Minibinder mutations against FBW2

The target is the F-box protein FBW2 from Mesangiospermae, possibly a single domain of it.

Target sequence: MIFSYITEHAGSLQTLRLPRSEIGDSIVEQTAGGLSTITFLDLSYCGKIGSRALEAIGKNCKLLVGLCRNMHPLDTAGKPLMDEEAHAIATTMPRLKHLEMAYHLISTKSALQILSSCTELEFLDLRRCWDVQLEDKFLKEKYPKLKVLGPLILDYYERE

Starting binder sequence: NSIALTIEHFPAKPGSEEGEDDLFAIKAIITTEKDGKTTIRIEPTKVLKLKAALRYLSEVLSQ

Backbone model:
């Protein structure tokens, strides 16, 4: 089990990227205490984790400033909203500066909860979050220093 | 020192033995700060079977 090995030996580990990993909520809950030094975590395309894993990460990784939780569109098609992941991020990771959630199944309400709770955000990727309605004007007025990608602007630019 | 790891798992095809053909692509970046100077060592990406992957991770994480 490579994940458990990493968590047991992670004393100098600051960045961990595990895209498309088969890890589940239980192993993350059991071992997240070993990742207390990380500042950046990429769990994009990990289909076996959810809010339990993210909550465990947020509670144990107090230095975390970057999170990638991008979803694969084939893994999210036809599935219900996953707002509990946004809730876990908003309540346990208030110091995030960088958050990626492309193709995620969160609502506008959950996106607003993240924005209001993660007041140090400098970058937010919401490209192709089809259930999020956020206007550029609103974001520029309320969060002028925040760089936001999407949710829908990307389709216009991607035609180029 | 600080360490950045990227690990991707390529599972063995169905019908393969236990973990013999599982491959792990590991990219390690090791940043050393000494006397206010930052040195960045970018290791070549390695594609390793499980036992070799664990040995390499042991070496990297001991930095």

Every structure and outcome here is a computed prediction, and none rests on a binding measurement.

1. The first mutant is E18D, in a binder loop where E18 makes no lasting contact with the target. Computed binding is essentially unchanged. D18 makes no lasting contact either, and the starting design remains the baseline.

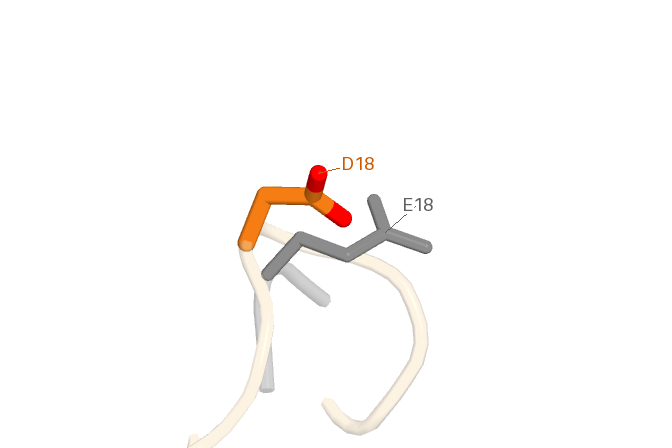
Close-up of E18D, with no target residue near enough to draw; close-ups show old side chains in gray, new ones in orange and target residues in blue. These views use one predicted model apiece and draw its polar contacts as dashes; the text follows the consensus of the predictions, so the two can differ.

2. I3H/A4L/S58Y alters the binder's first strand and its helix. I3 packs against target S12 and L13 and forms backbone hydrogen bonds with target S12, Q14 and T15. A4 rests on target T15, and S58 hydrogen-bonds to target Y5. The mutant is predicted to weaken binding greatly and is dropped. It has no reliable pose; a polar ring at 3 or extra bulk at 4 or 58 could be responsible.

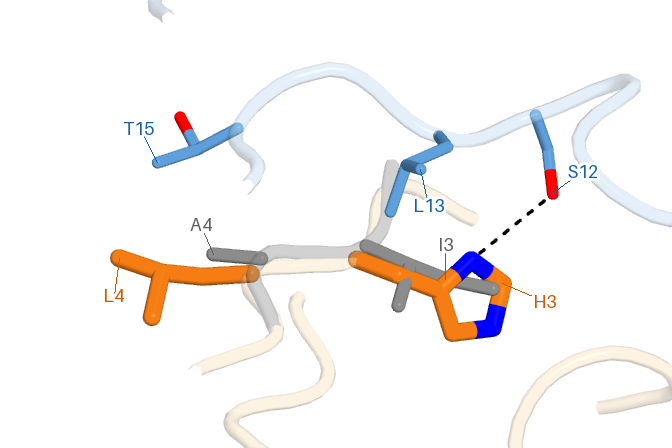
I3H and A4L with target S12, L13 and T15.

3. Next is L5Y/A53L. Strand residue L5 lies against target L13 and pairs its backbone with target T15 and R17, while helix residue A53 only grazes target I2. Computed binding falls steeply, so the baseline stands. The binder cannot be placed with confidence, perhaps because one or both larger side chains crowd the interface.

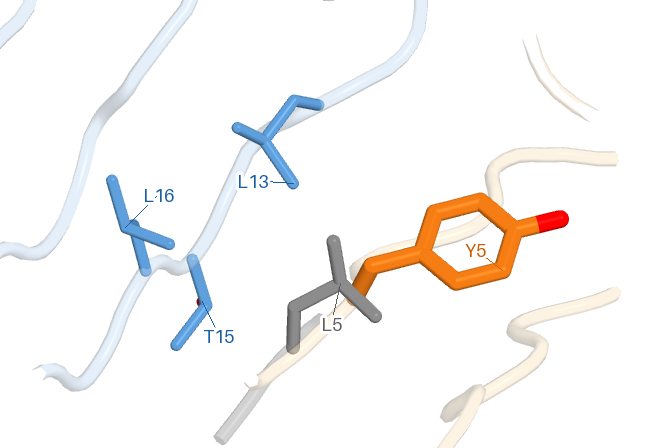
L5Y, superposed, with target L13, T15 and L16.

4. In T6E/E8L/A12V, strand residue T6 touches target R17, and E8 touches target P19 and forms a salt bridge with target R20. Loop residue A12 has no stable contact. The modelled interface improves, and this mutant becomes the baseline. E6 and L8 keep the packing on R17 and P19, and V12 stays clear, while the salt bridge and a contact between binder L57 and target I2 disappear. Glutamate may complement the positive arginine, and leucine the nonpolar proline ring, but their contributions cannot be separated.

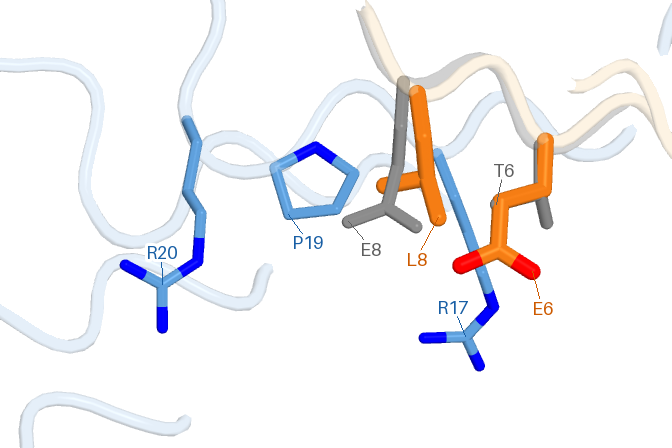
E8L and T6E with target R17, P19 and R20.

5. L5R replaces only the binder leucine that meets target L13 within the paired strand. The modelled interface deteriorates sharply, and L5 is kept. No dependable pose emerges, probably because a long, charged side chain is a poor partner for a hydrophobic leucine.

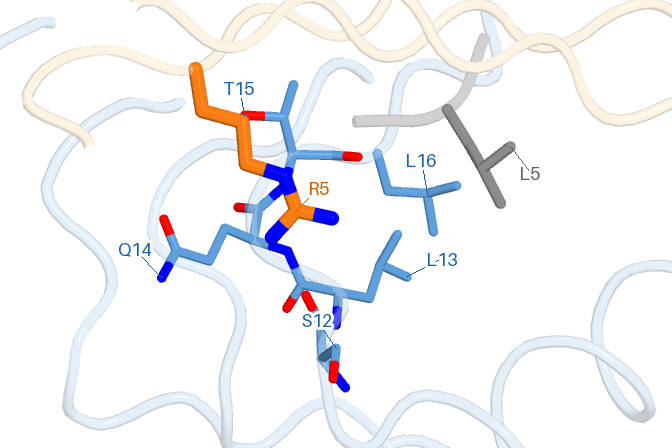
L5R, superposed, with target S12, L13, Q14, T15 and L16.

6. L5G/L54I combines that strand position, beside target L13, with helix residue L54, which contacts target I2 and Y5. Predicted binding is far weaker, and neither mutation is retained. The docking is uncertain. Glycine removes the packing side chain and loosens a strand, while isoleucine branches close to the backbone and suits a helix less well, so either may contribute.

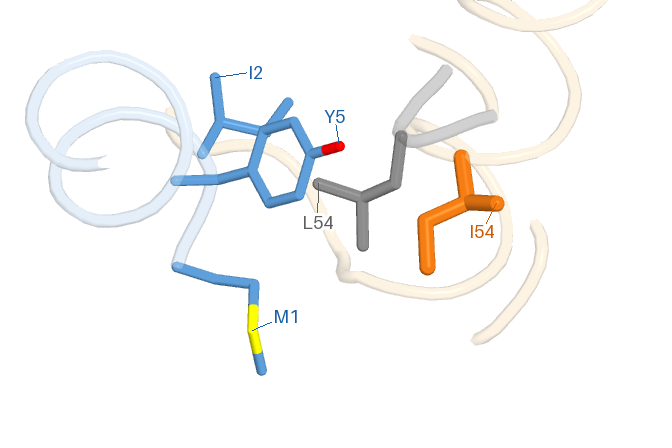
L54I, superposed, with target M1, I2 and Y5.

7. E6I changes the binder glutamate lying against target R17. Computed binding goes down a long way, and E6 stays. With no trustworthy pose, the cause is an inference: a purely nonpolar side chain may suit this arginine poorly. Charge is probably not the whole explanation, since the starting design docks with neutral, polar threonine here.

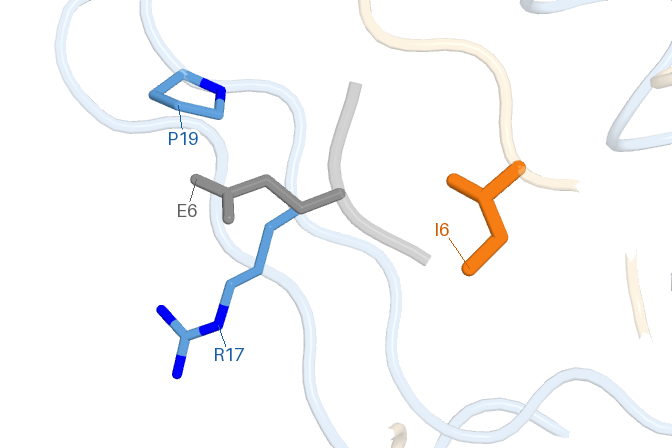
E6I, superposed, with target R17 and P19.

8. L5E/L8A/S58V covers three binder contacts: L5 on target L13, L8 on target P19, and S58, which both packs against and hydrogen-bonds to target Y5. The combination is predicted to weaken binding severely and is set aside. No clear binding mode remains. A charge beside L13, less cover for P19 and loss of the serine hydroxyl are all plausible costs.

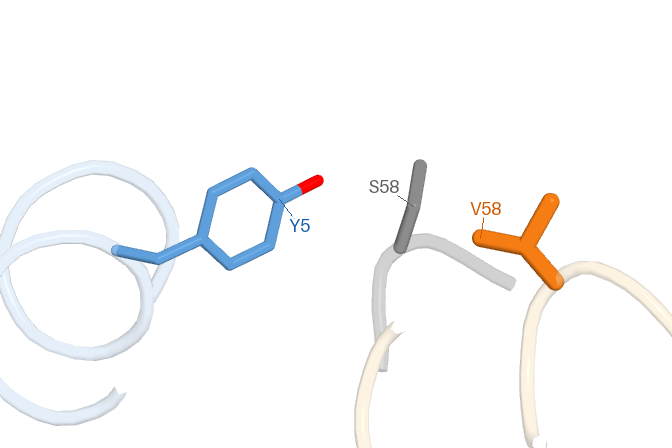
S58V, superposed, with target Y5.

9. The mutant S2E/L57N/S58N changes strand residue S2, which touches target Q14, and two helix residues that meet target Y5, S58 through a hydrogen bond as well as packing. The modelled interface deteriorates badly, leaving the baseline in place. The pose is unresolved. Asparagine offers an aromatic ring less nonpolar surface than leucine and is a weak helix former, though S2E may also matter.

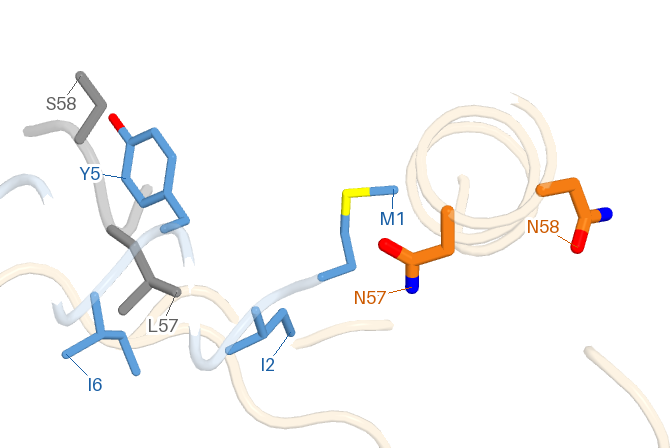
L57N and S58N, superposed, with target M1, I2, Y5 and I6.

10. I7R acts on a binder strand residue that packs against target I6 and L18 and shares backbone hydrogen bonding with target R17. Computed binding drops heavily, so I7 is retained. The model finds no convincing placement. As at position 5, the likely problem is a charge pushed into a hydrophobic patch.

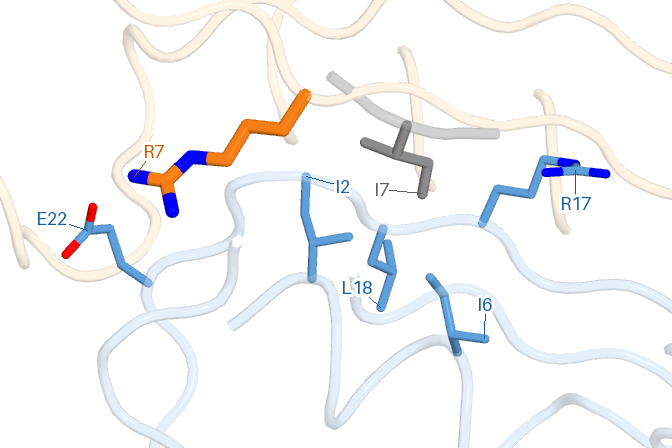
I7R, superposed, with target I2, I6, R17, L18 and E22.

11. In E6Q/F24L/L54F, binder E6 contacts target R17, F24 on the second strand contacts target I2, and L54 contacts target I2 and Y5. Binding is predicted to weaken greatly, and the mutant is discarded. Its pose is unreliable. Exchanging the aromatic and aliphatic side chains may spoil the fit around I2, and the lost charge at 6 could add to this.

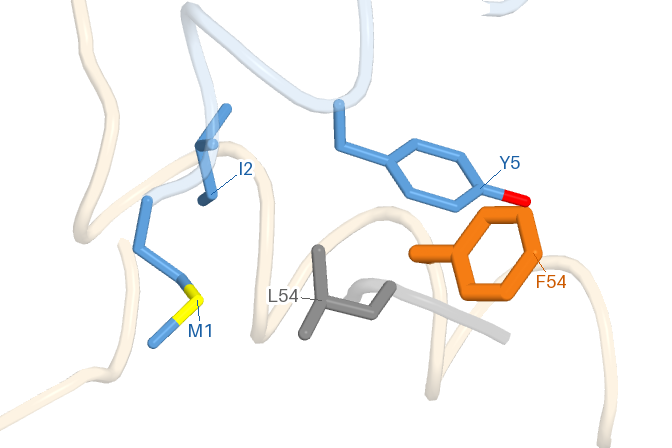
L54F, superposed, with target M1, I2 and Y5.

12. K13E/E18D changes two binder loop residues, neither in regular contact with the target. Computed binding goes up, and both mutations enter the baseline. D18 now packs against target M1 and I2 and hydrogen-bonds to their backbone, binder L57 regains target I2, and E13 makes no lasting contact. Aspartate is well suited to accepting hydrogen bonds from exposed backbone at the start of a helix. Because E18D alone was neutral in mutant 1, K13E or the mutations from mutant 4 may help position the loop.

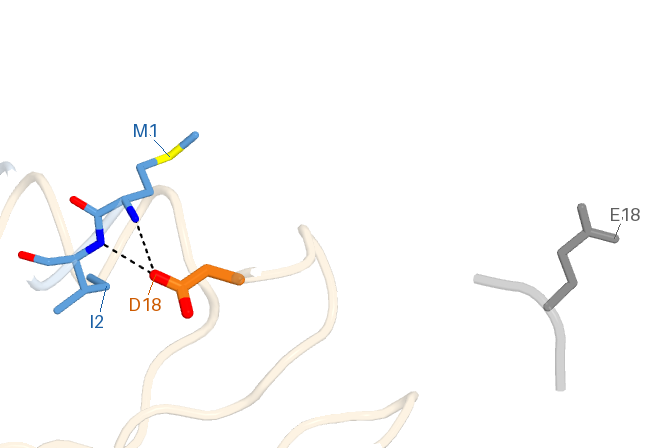
E18D, superposed, with target M1 and I2.

13. I3M/A4I/L61P alters binder I3, which pairs with the target backbone and touches S12 and L13, A4 on target T15, and helix residue L61 on target Y5 and H9. The modelled interface deteriorates drastically, and the baseline is unchanged. No pose can be trusted. Proline may disrupt the end of the helix, but the two strand mutations could also disturb packing.

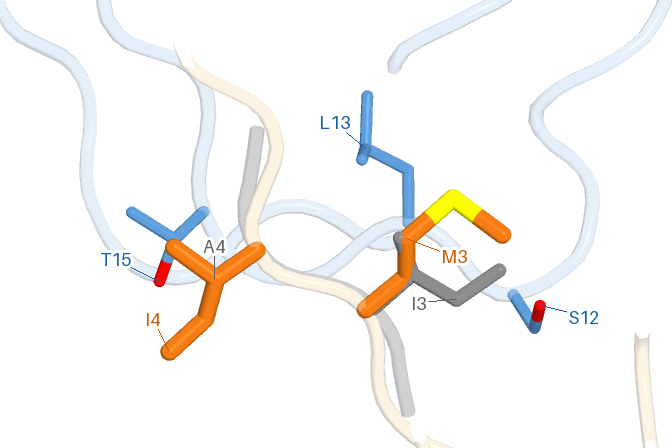
I3M and A4I with target S12, L13 and T15.

14. E6A/F10L shortens two side chains on the binder's first strand. E6 lies against target R17, whereas F10 has no persistent target contact. Computed binding is much lower, and both mutations are rejected. The placement is again uncertain. Alanine gives R17 no polar partner, consistent with E6I, although F10 might support the binder's own fold.

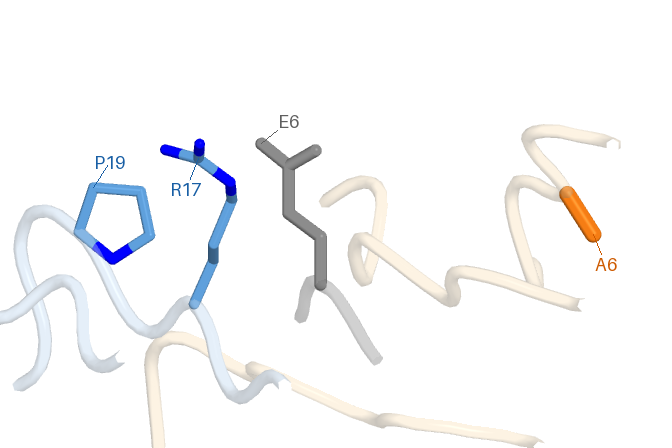
E6A, superposed, with target R17 and P19.

15. In S2Q/L61D, binder S2 touches and hydrogen-bonds to target Q14, and L61 packs against target Y5 and H9. This pair is predicted to weaken binding and is not carried forward. Q2 preserves both interactions with Q14, while D61 keeps H9 but loses Y5. Binder S58 gains a hydrogen bond to Y5 involving backbone. The lost nonpolar packing seems the likelier cost, though it is not tested alone.

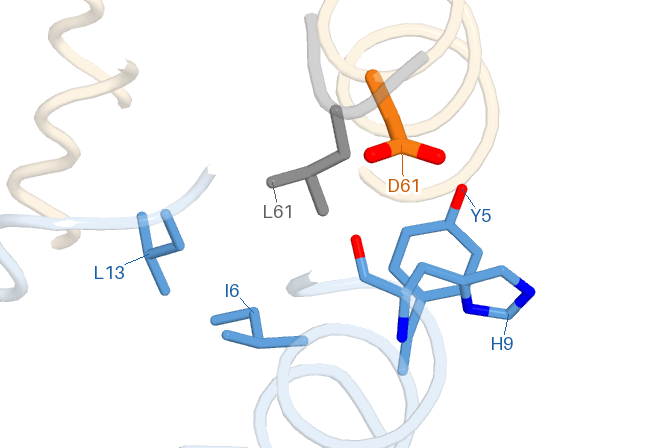
L61D with target Y5, I6, H9 and L13.

16. I40T sits on the binder's third strand, where I40 has no sustained target contact. The modelled interface improves, and the mutation joins the baseline. T40 also makes no lasting contact, but binder L57 now reaches target I6. A subtle shift in the fold is possible; the contacts do not establish why the mutation helps.

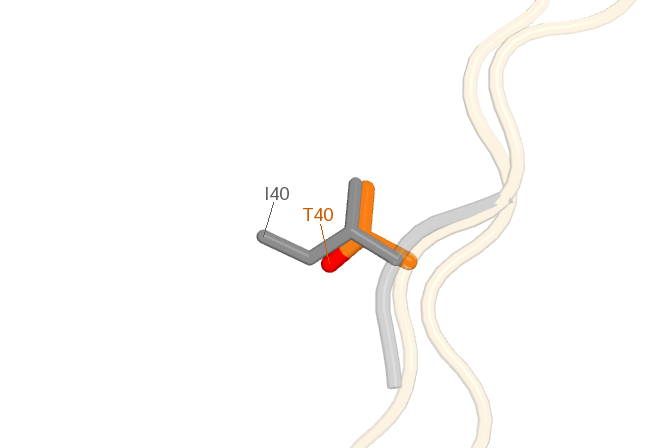
I40T, with no target residue near enough to draw.

The best design overall is mutant 16, carrying T6E/E8L/A12V/K13E/E18D/I40T. Its modelled interface is confident, and its predicted binding is far stronger than that of the starting design.

Final binder sequence: NSIALEILHFPVEPGSEDGEDDLFAIKAIITTEKDGKTTTRIEPTKVLKLKAALRYLSEVLSQ

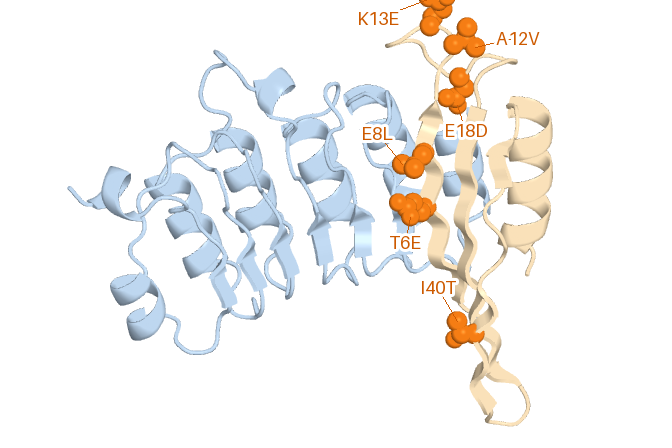
The whole final complex, with the target in pale blue, the binder in pale orange and side chains that differ from the start as orange spheres.

The predictions favor a binder strand that pairs with the target backbone at S12, Q14, T15 and R17. Binder I3, L5 and I7 supply aliphatic side chains for target L13, I6 and L18, and arginine at either 5 or 7 is strongly disfavored. Glutamate at 6 suits target R17, while isoleucine there does not. Leucine at 8 covers target P19, and the salt bridge to R20 appears dispensable.

Against the target helix, the models favor hydrophobic binder residues F24, L50, L54, L57 and L61 around target M1, I2, Y5, I6 and H9, with S58 hydrogen-bonding to Y5. Polar substitutions at 57 or 61, proline at 61 and reshaping at 24, 54 or 58 look best avoided, although that evidence comes only from combined mutations. In the final model, binder D18 engages the backbone of target M1 and I2, and binder G15 makes a backbone hydrogen bond to target K48. Positions away from the interface can also matter, as the predicted gain from I40T shows.